Substitutions in a nanobody against Mediator subunit 31

The target is Mediator of RNA polymerase II transcription subunit 31.

Target sequence: MESEEQARNRFQSELEFIQCLANPNYLNFLAQRGVLRERPFINYLKYLLYWKEPEYAKFLNLNLTFYSVF

Starting nanobody, numbered sequentially along the chain: QVQLVESGGGSVQAGGSLRLSCAASGQISSTYDFGWFRQAPGKEREGVAALRRLVGKTYYADSVKGRFTVSLDNAKNTVYLQMNSLKPEDTALYYCAAGYLKGGYYGGRGAADYWGQGTQVTVSA

Folding the sequences together gives this model.
Amino acid sequence: MESEEQARNRFQSELEFIQCLANPNYLNFLAQRGVLRERPFINYLKYLLYWKEPEYAKFLNLNLTFYSVF
Amino acid sequence: QVQLVESGGGSVQAGGSLRLSCAASGQISSTYDFGWFRQAPGKEREGVAALRRLVGKTYYADSVKGRFTVSLDNAKNTVYLQMNSLKPEDTALYYCAAGYLKGGYYGGRGAADYWGQGTQVTVSA
Repeated sequence: MESEEQARNRFQSELEFIQCLANPNYLNFLAQRGVLRERPFINYLKYLLYWKEPEYAKFLNLNLTFYSVF
Repeated sequence: QVQLVESGGGSVQAGGSLRLSCAASGQISSTYDFGWFRQAPGKEREGVAALRRLVGKTYYADSVKGRFTVSLDNAKNTVYLQMNSLKPEDTALYYCAAGYLKGGYYGGRGAADYWGQGTQVTVSA
């Protein structure tokens, strides 16, 4: 069972990463290191897809780059 | 693929300090997060500290802020947890974790891709 504190920490840390994905330069950095092909990273991105639900998506400042990755 | 070996646990009196180490070996991506989790008997495992390299930030549970510090020695692939002002409530088995940290009870399948076996910390009054 996730506590309120754990949920807040998860929300903050995941949001900070997802906002980095909105930056094309950050995506290029990941691509250059081969990270986008690694199974653990792909699984992490799949895990983060729940942020597409309206109750989470409303906190995002997204651009087309984010949707292209997902 | 990734092996994590914790050390540095032990017994200490309240108010004391310990430094935990986690030696990581194997195929470690430069973007992996590292985290420390703990589990006391009869309680759920809880996140204590995380170093998230994807975003370049550290995170701490409220119960340890100001007392615990997570750091990484990239050259040795070793992550540390400096624990100061220890309290009996910090008594737990401490686990090192690596990969991409996932949270929440809906992900109760594990918060990270790789886990160590744990090191015991016991804080007596």

All structures and changes in binding described here are predictions, not measurements.

Problem. Does Y100V, in CDR3, make the starting nanobody a better predicted binder?

Solution. No, a far worse one. In the parent, meaning the best design so far, Y100 rests against target P40, F41 and Y44. The variant cannot be placed reliably on the target, so its contacts are unknown. Valine is probably too short to cover this largely aromatic patch.

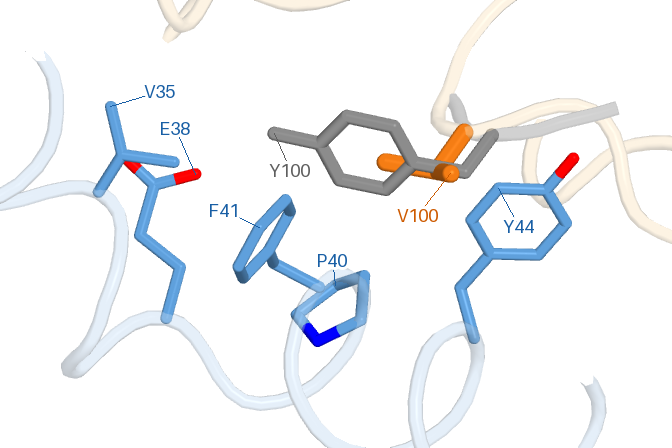
Y100V near target P40, F41 and Y44, with the old side chain gray, the new one orange and target residues blue. Each close-up shows one of several predicted models, with close polar atoms joined by dashes; some don't hold up in repeat predictions, and the text doesn't count them.

Problem. Is any binding benefit expected from L54P/K57L, in CDR2?

Solution. None; the pair is a severe predicted liability. L54 lies against target F17, F41 and Y44 and hydrogen-bonds through its backbone to Y26, while binder K57 forms a salt bridge with target E16. No trustworthy complex emerges for the variant. Proline may distort the loop, and leucine cannot pair with a charge, but their effects cannot be separated here.

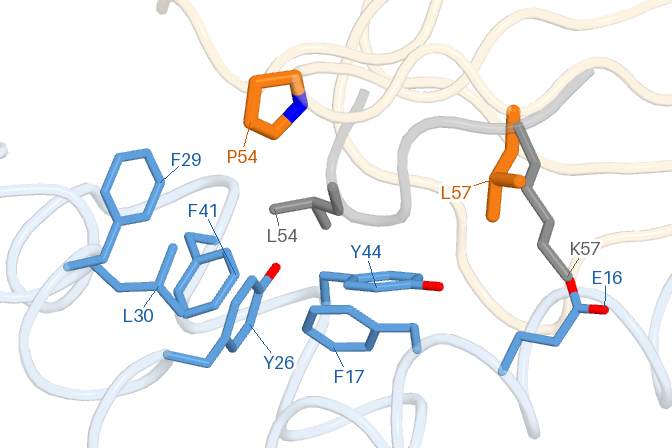
L54P/K57L laid onto the parent's pose, near target E16, F17, Y26, F41 and Y44.

Problem. If Y105G were made in CDR3, would you predict a stronger or weaker binder?

Solution. Neither; it is comparable to the parent, which we keep. Neither tyrosine nor glycine holds a steady contact with the target, so the ring appears dispensable.

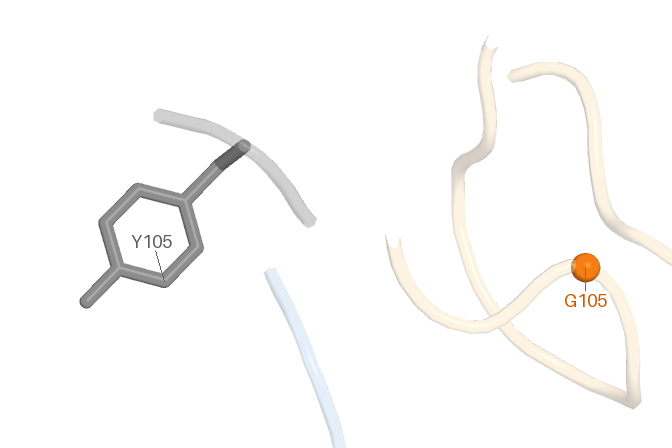
Y105G, with the parent laid onto the new pose and no target residue close enough to draw.

Problem. Can you tell me whether Y105L, at the same position, tends to improve or spoil predicted binding?

Solution. It tends to improve it. Where tyrosine has no lasting partner, leucine meets target N9 and hydrogen-bonds to it through the backbone. Binder G103 gains a backbone hydrogen bond to target E14, and binder Y106 reaches target Q6, although binder V55 leaves target E16. Since simply removing the ring changes little, the gain probably comes from what leucine adds. This variant becomes the parent.

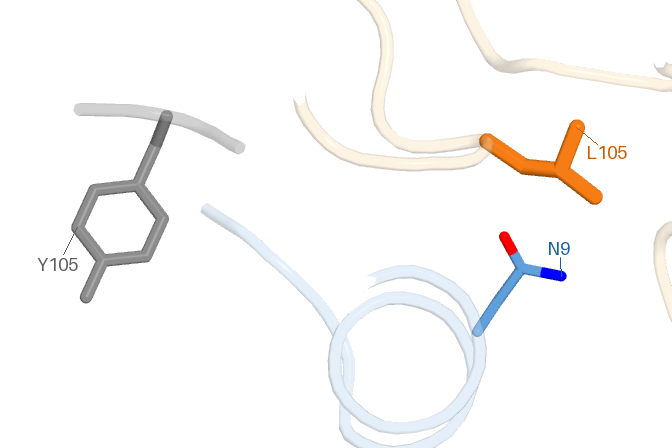
Y105L beside target N9, with the earlier binder laid onto the new pose.

Problem. What is the net effect on modelled binding when the parent's CDR2 is altered to give V55F/K57L?

Solution. A large net loss. F55 keeps valine's contact with target F17 and adds C20, but L57 gives up the salt bridge and only grazes target E16. Binder L54 also loses target F41 and Y44, and binder T31 loses target V35. The missing charge is a plausible cause, though the bulky phenylalanine could also displace the loop.

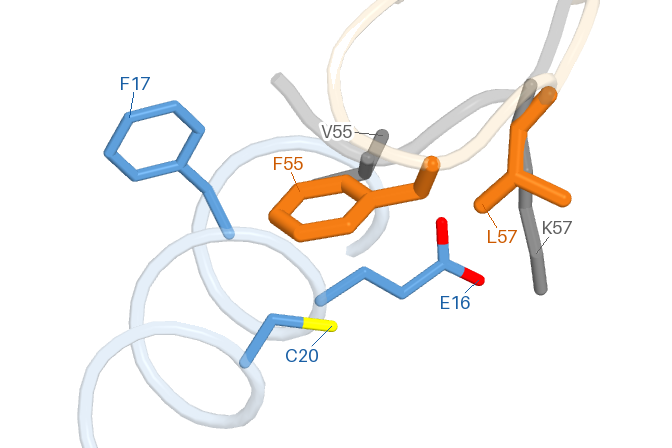
V55F/K57L with target E16, F17 and C20.

Problem. If L54V/Y106R went into CDR2 and CDR3, would the modelled complex be more or less stable?

Solution. More stable. V54 sits against target F17, C20 and Y26, giving up leucine's contacts with F41 and Y44 and the hydrogen bond to Y26. R106 touches only target E2, where tyrosine also reaches M1 and Q6. Binder R52 now leans on target F17 and Y44, and binder V55 regains target E16. The smaller valine may let CDR2 settle closer, but neither substitution is tested alone. Both are carried forward.

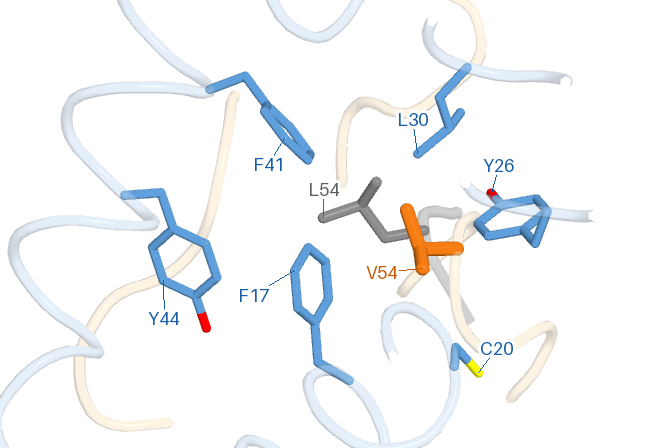
L54V among target F17, C20, Y26, F41 and Y44.

Problem. Does R106V, in CDR3, make this new parent a better predicted binder?

Solution. Yes, it does. Arginine's contact with target E2 gives way to valine lying against target N9, with a backbone hydrogen bond to it. Binder L105 now meets target S13, and the backbone hydrogen bond of binder G103 moves from target E14 to Q6. A compact side chain seems to seat the loop better along this helix, despite hydrogen bonds lost from binder R52 to target S13 and from binder L101 to target Y44. R106V joins the parent.

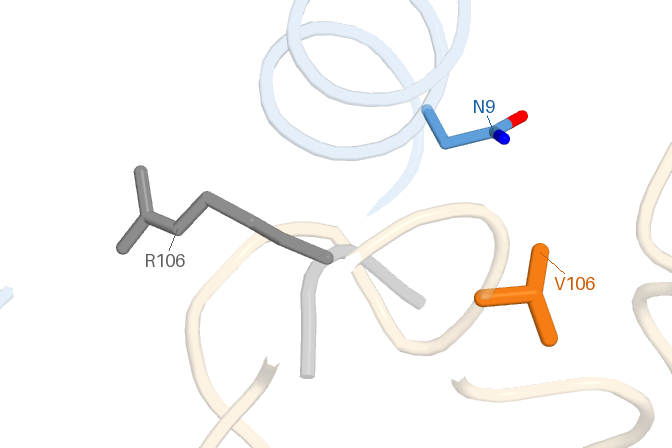
R106V beside target N9, with the earlier binder laid onto the new pose.

Problem. Would you expect any binding benefit from R52L, in CDR2?

Solution. None; it is a major predicted liability. R52 stretches across target F17 and Y44 and hydrogen-bonds to Y44 and the backbone of S13. Leucine merely brushes S13, and binder Y100 and G103 lose target F17 and Q6, respectively. The site apparently needs arginine's reach and polar tip.

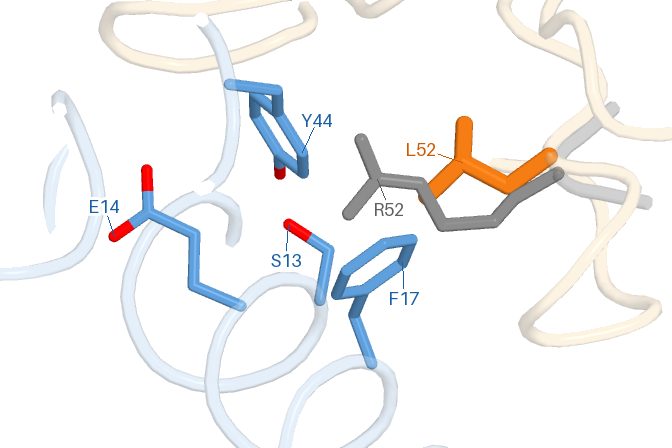
R52L with target S13, E14, F17 and Y44.

Problem. With Y100H/G103D in CDR3, would you call the result a stronger or weaker binder?

Solution. Much weaker, by prediction. H100 retains target P40, F41 and Y44 but misses F17, which Y100 reaches in this parent. D103 keeps glycine's backbone hydrogen bond to target Q6, while binder V54 loses target C20. The smaller, more polar ring may cover the patch poorly, although the aspartate could share the blame.

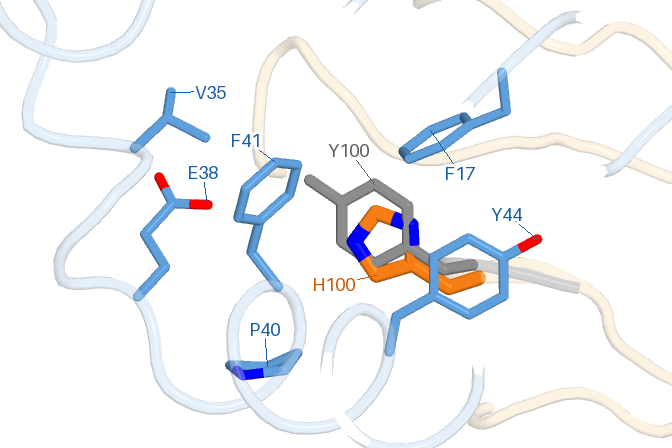
Y100H with target F17, P40, F41 and Y44.

Problem. Would you say that Y59Q, in CDR2, tends to improve or spoil computed binding?

Solution. It tends to spoil it badly. Y59 rests on target S13 and hydrogen-bonds to E16, whereas glutamine bonds to the backbone of target N9. Binder V106 gains target Q6, but binder R52 loses target S13 and F17, and binder S29 loses its hydrogen bond to target E38. Tyrosine's rigid ring probably both positions its hydroxyl and steadies CDR2.

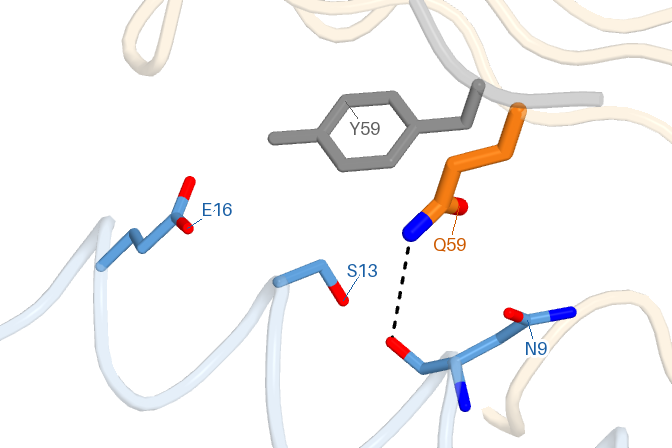
Y59Q with target N9, S13 and E16.

Problem. What is the net effect on predicted binding of giving the parent G108Y, in CDR3?

Solution. A net loss. Glycine only skims target Q6; tyrosine lies against target M1 and hydrogen-bonds to its backbone. However, binder G103 and V106 lose their backbone hydrogen bonds to target Q6 and N9. Holding the end of the chain seems a poor exchange for holding the helix.

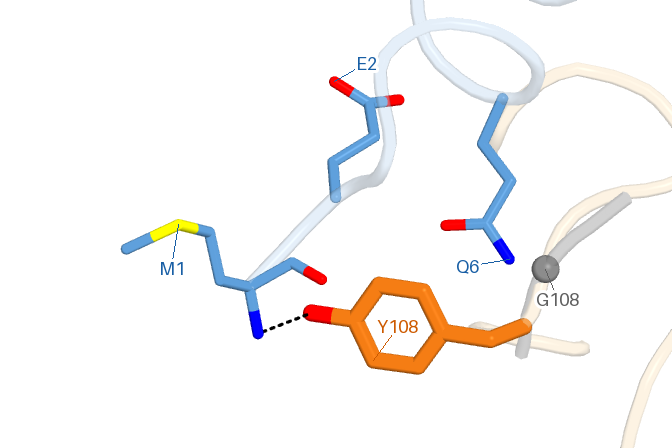
G108Y with target M1, E2 and Q6.

Problem. If G107K went into CDR3, would you expect a more or less stable complex?

Solution. Far less stable, in the model. G107 lies in light contact with target S3, E5, Q6 and N9, while lysine just reaches M1. Binder V54, G103 and L105 lose target C20, Q6 and S13, respectively. There is probably no room for a long side chain so near the helix.

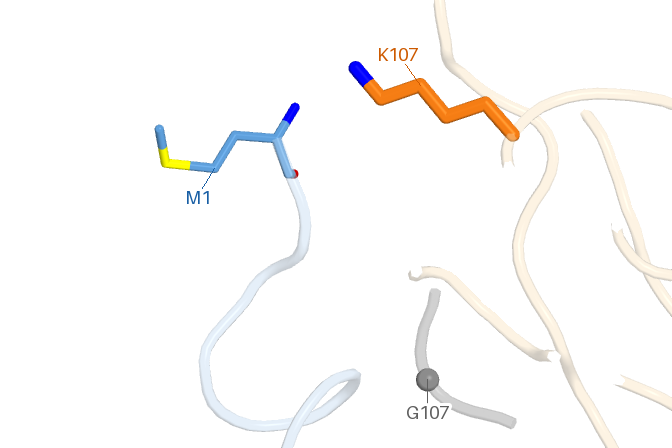
G107K near target M1, with the parent laid onto the new pose.

Problem. Does Y32L, in CDR1, make the nanobody a better predicted binder?

Solution. No, it is about the same, and the parent stays. Y32 has only a glancing contact with target P40, and leucine has no steady partner. Binder T31 loses target V35, apparently at little cost.

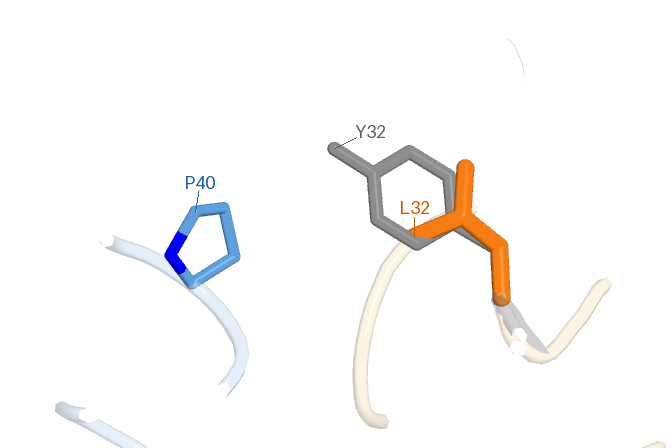
Y32L near target P40.

Problem. Is there any predicted binding benefit from G104V, in CDR3?

Solution. None; it is a liability. Glycine sits lightly against target Q6, N9, R10 and S13, whereas valine presses on E2 and Q6. Binder L101 and G107 gain backbone hydrogen bonds to target Y44 and Q6. Yet D62, in the binder's framework, loses its hold on target E5 and its salt bridge with R8. Added bulk may tilt the nanobody, so that a local gain costs more elsewhere.

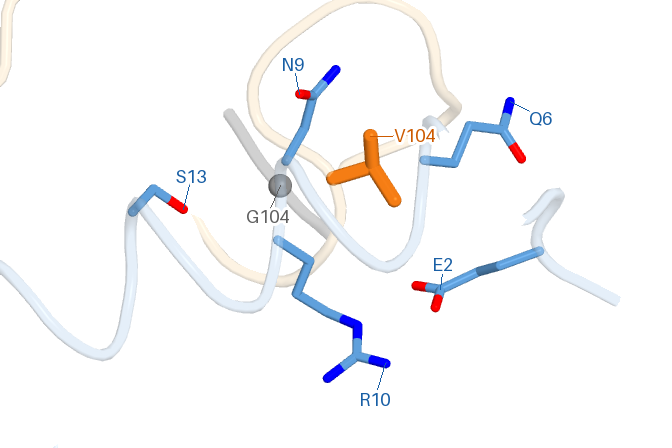
G104V with target E2, Q6, N9, R10 and S13.

Problem. If V54P were made in CDR2, would you predict a stronger or weaker binder?

Solution. Far weaker. Valine nestles against target F17, C20 and Y26, while the proline variant finds no dependable placement. This time proline is the only substitution, and its constrained backbone and missing amide hydrogen probably disrupt the loop.

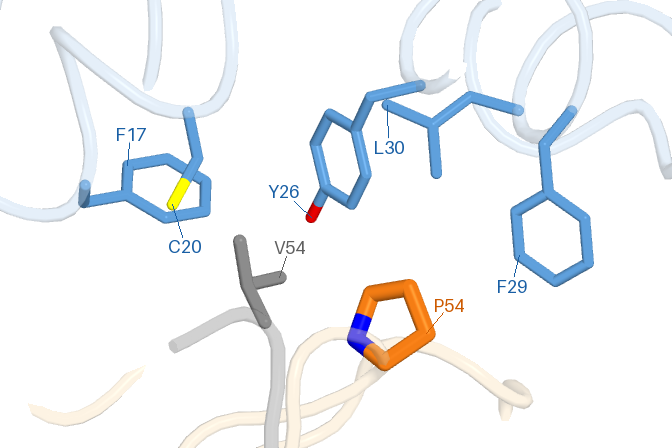
V54P with target F17, C20 and Y26.

Problem. Can you tell me whether Y59S/Y100M, spanning CDR2 and CDR3, tends to improve or spoil modelled binding?

Solution. It tends to spoil it severely. Binder Y59 engages target S13 and E16, and binder Y100 covers target F17, P40, F41 and Y44. The variant's complex is too uncertain to show new contacts. The result fits the earlier losses at these tyrosines, without telling us which matters more.

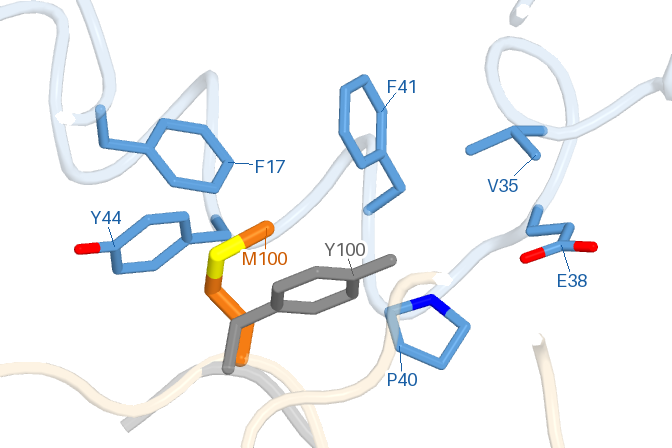
Y100M laid onto the parent's pose, near target F17, P40, F41 and Y44.

The best design carries L54V/Y105L/Y106V, with position 106 reached by way of arginine. It is predicted to bind far better than the starting nanobody, and its interface is modelled with confidence.

Final sequence: QVQLVESGGGSVQAGGSLRLSCAASGQISSTYDFGWFRQAPGKEREGVAALRRVVGKTYYADSVKGRFTVSLDNAKNTVYLQMNSLKPEDTALYYCAAGYLKGGLVGGRGAADYWGQGTQVTVSA

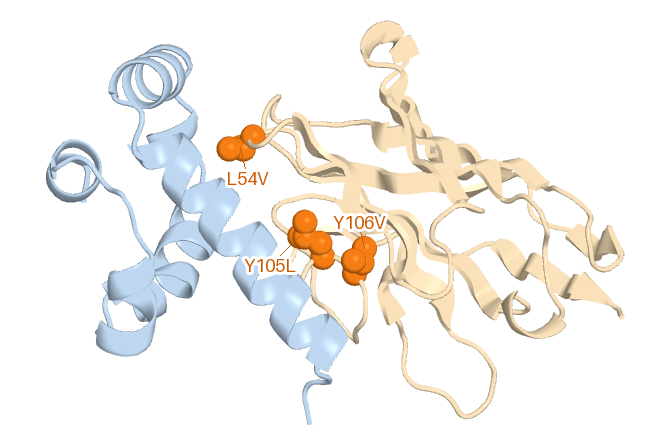
The whole final complex, with the target pale blue, the binder pale orange and the side chains of L54V/Y105L/Y106V as orange spheres.

What, then, does this target want? The predictions favor covering its aromatic patch around F17, F41 and Y44 with a large ring at binder position 100 and a long, hydrogen-bonding arginine at 52, with a compact valine at 54 beside target C20 and Y26. They favor keeping binder Y59 and probably K57 as partners for target E16, and binder D62 within reach of target R8.

Along the target helix from Q6 to S13, they favor aliphatic side chains at binder positions 105 and 106 and glycines at 104, 107 and 108, while position 32 tolerates leucine. They argue against proline at 54, trading away R52, Y59 or Y100, and adding bulk where those glycines approach the helix.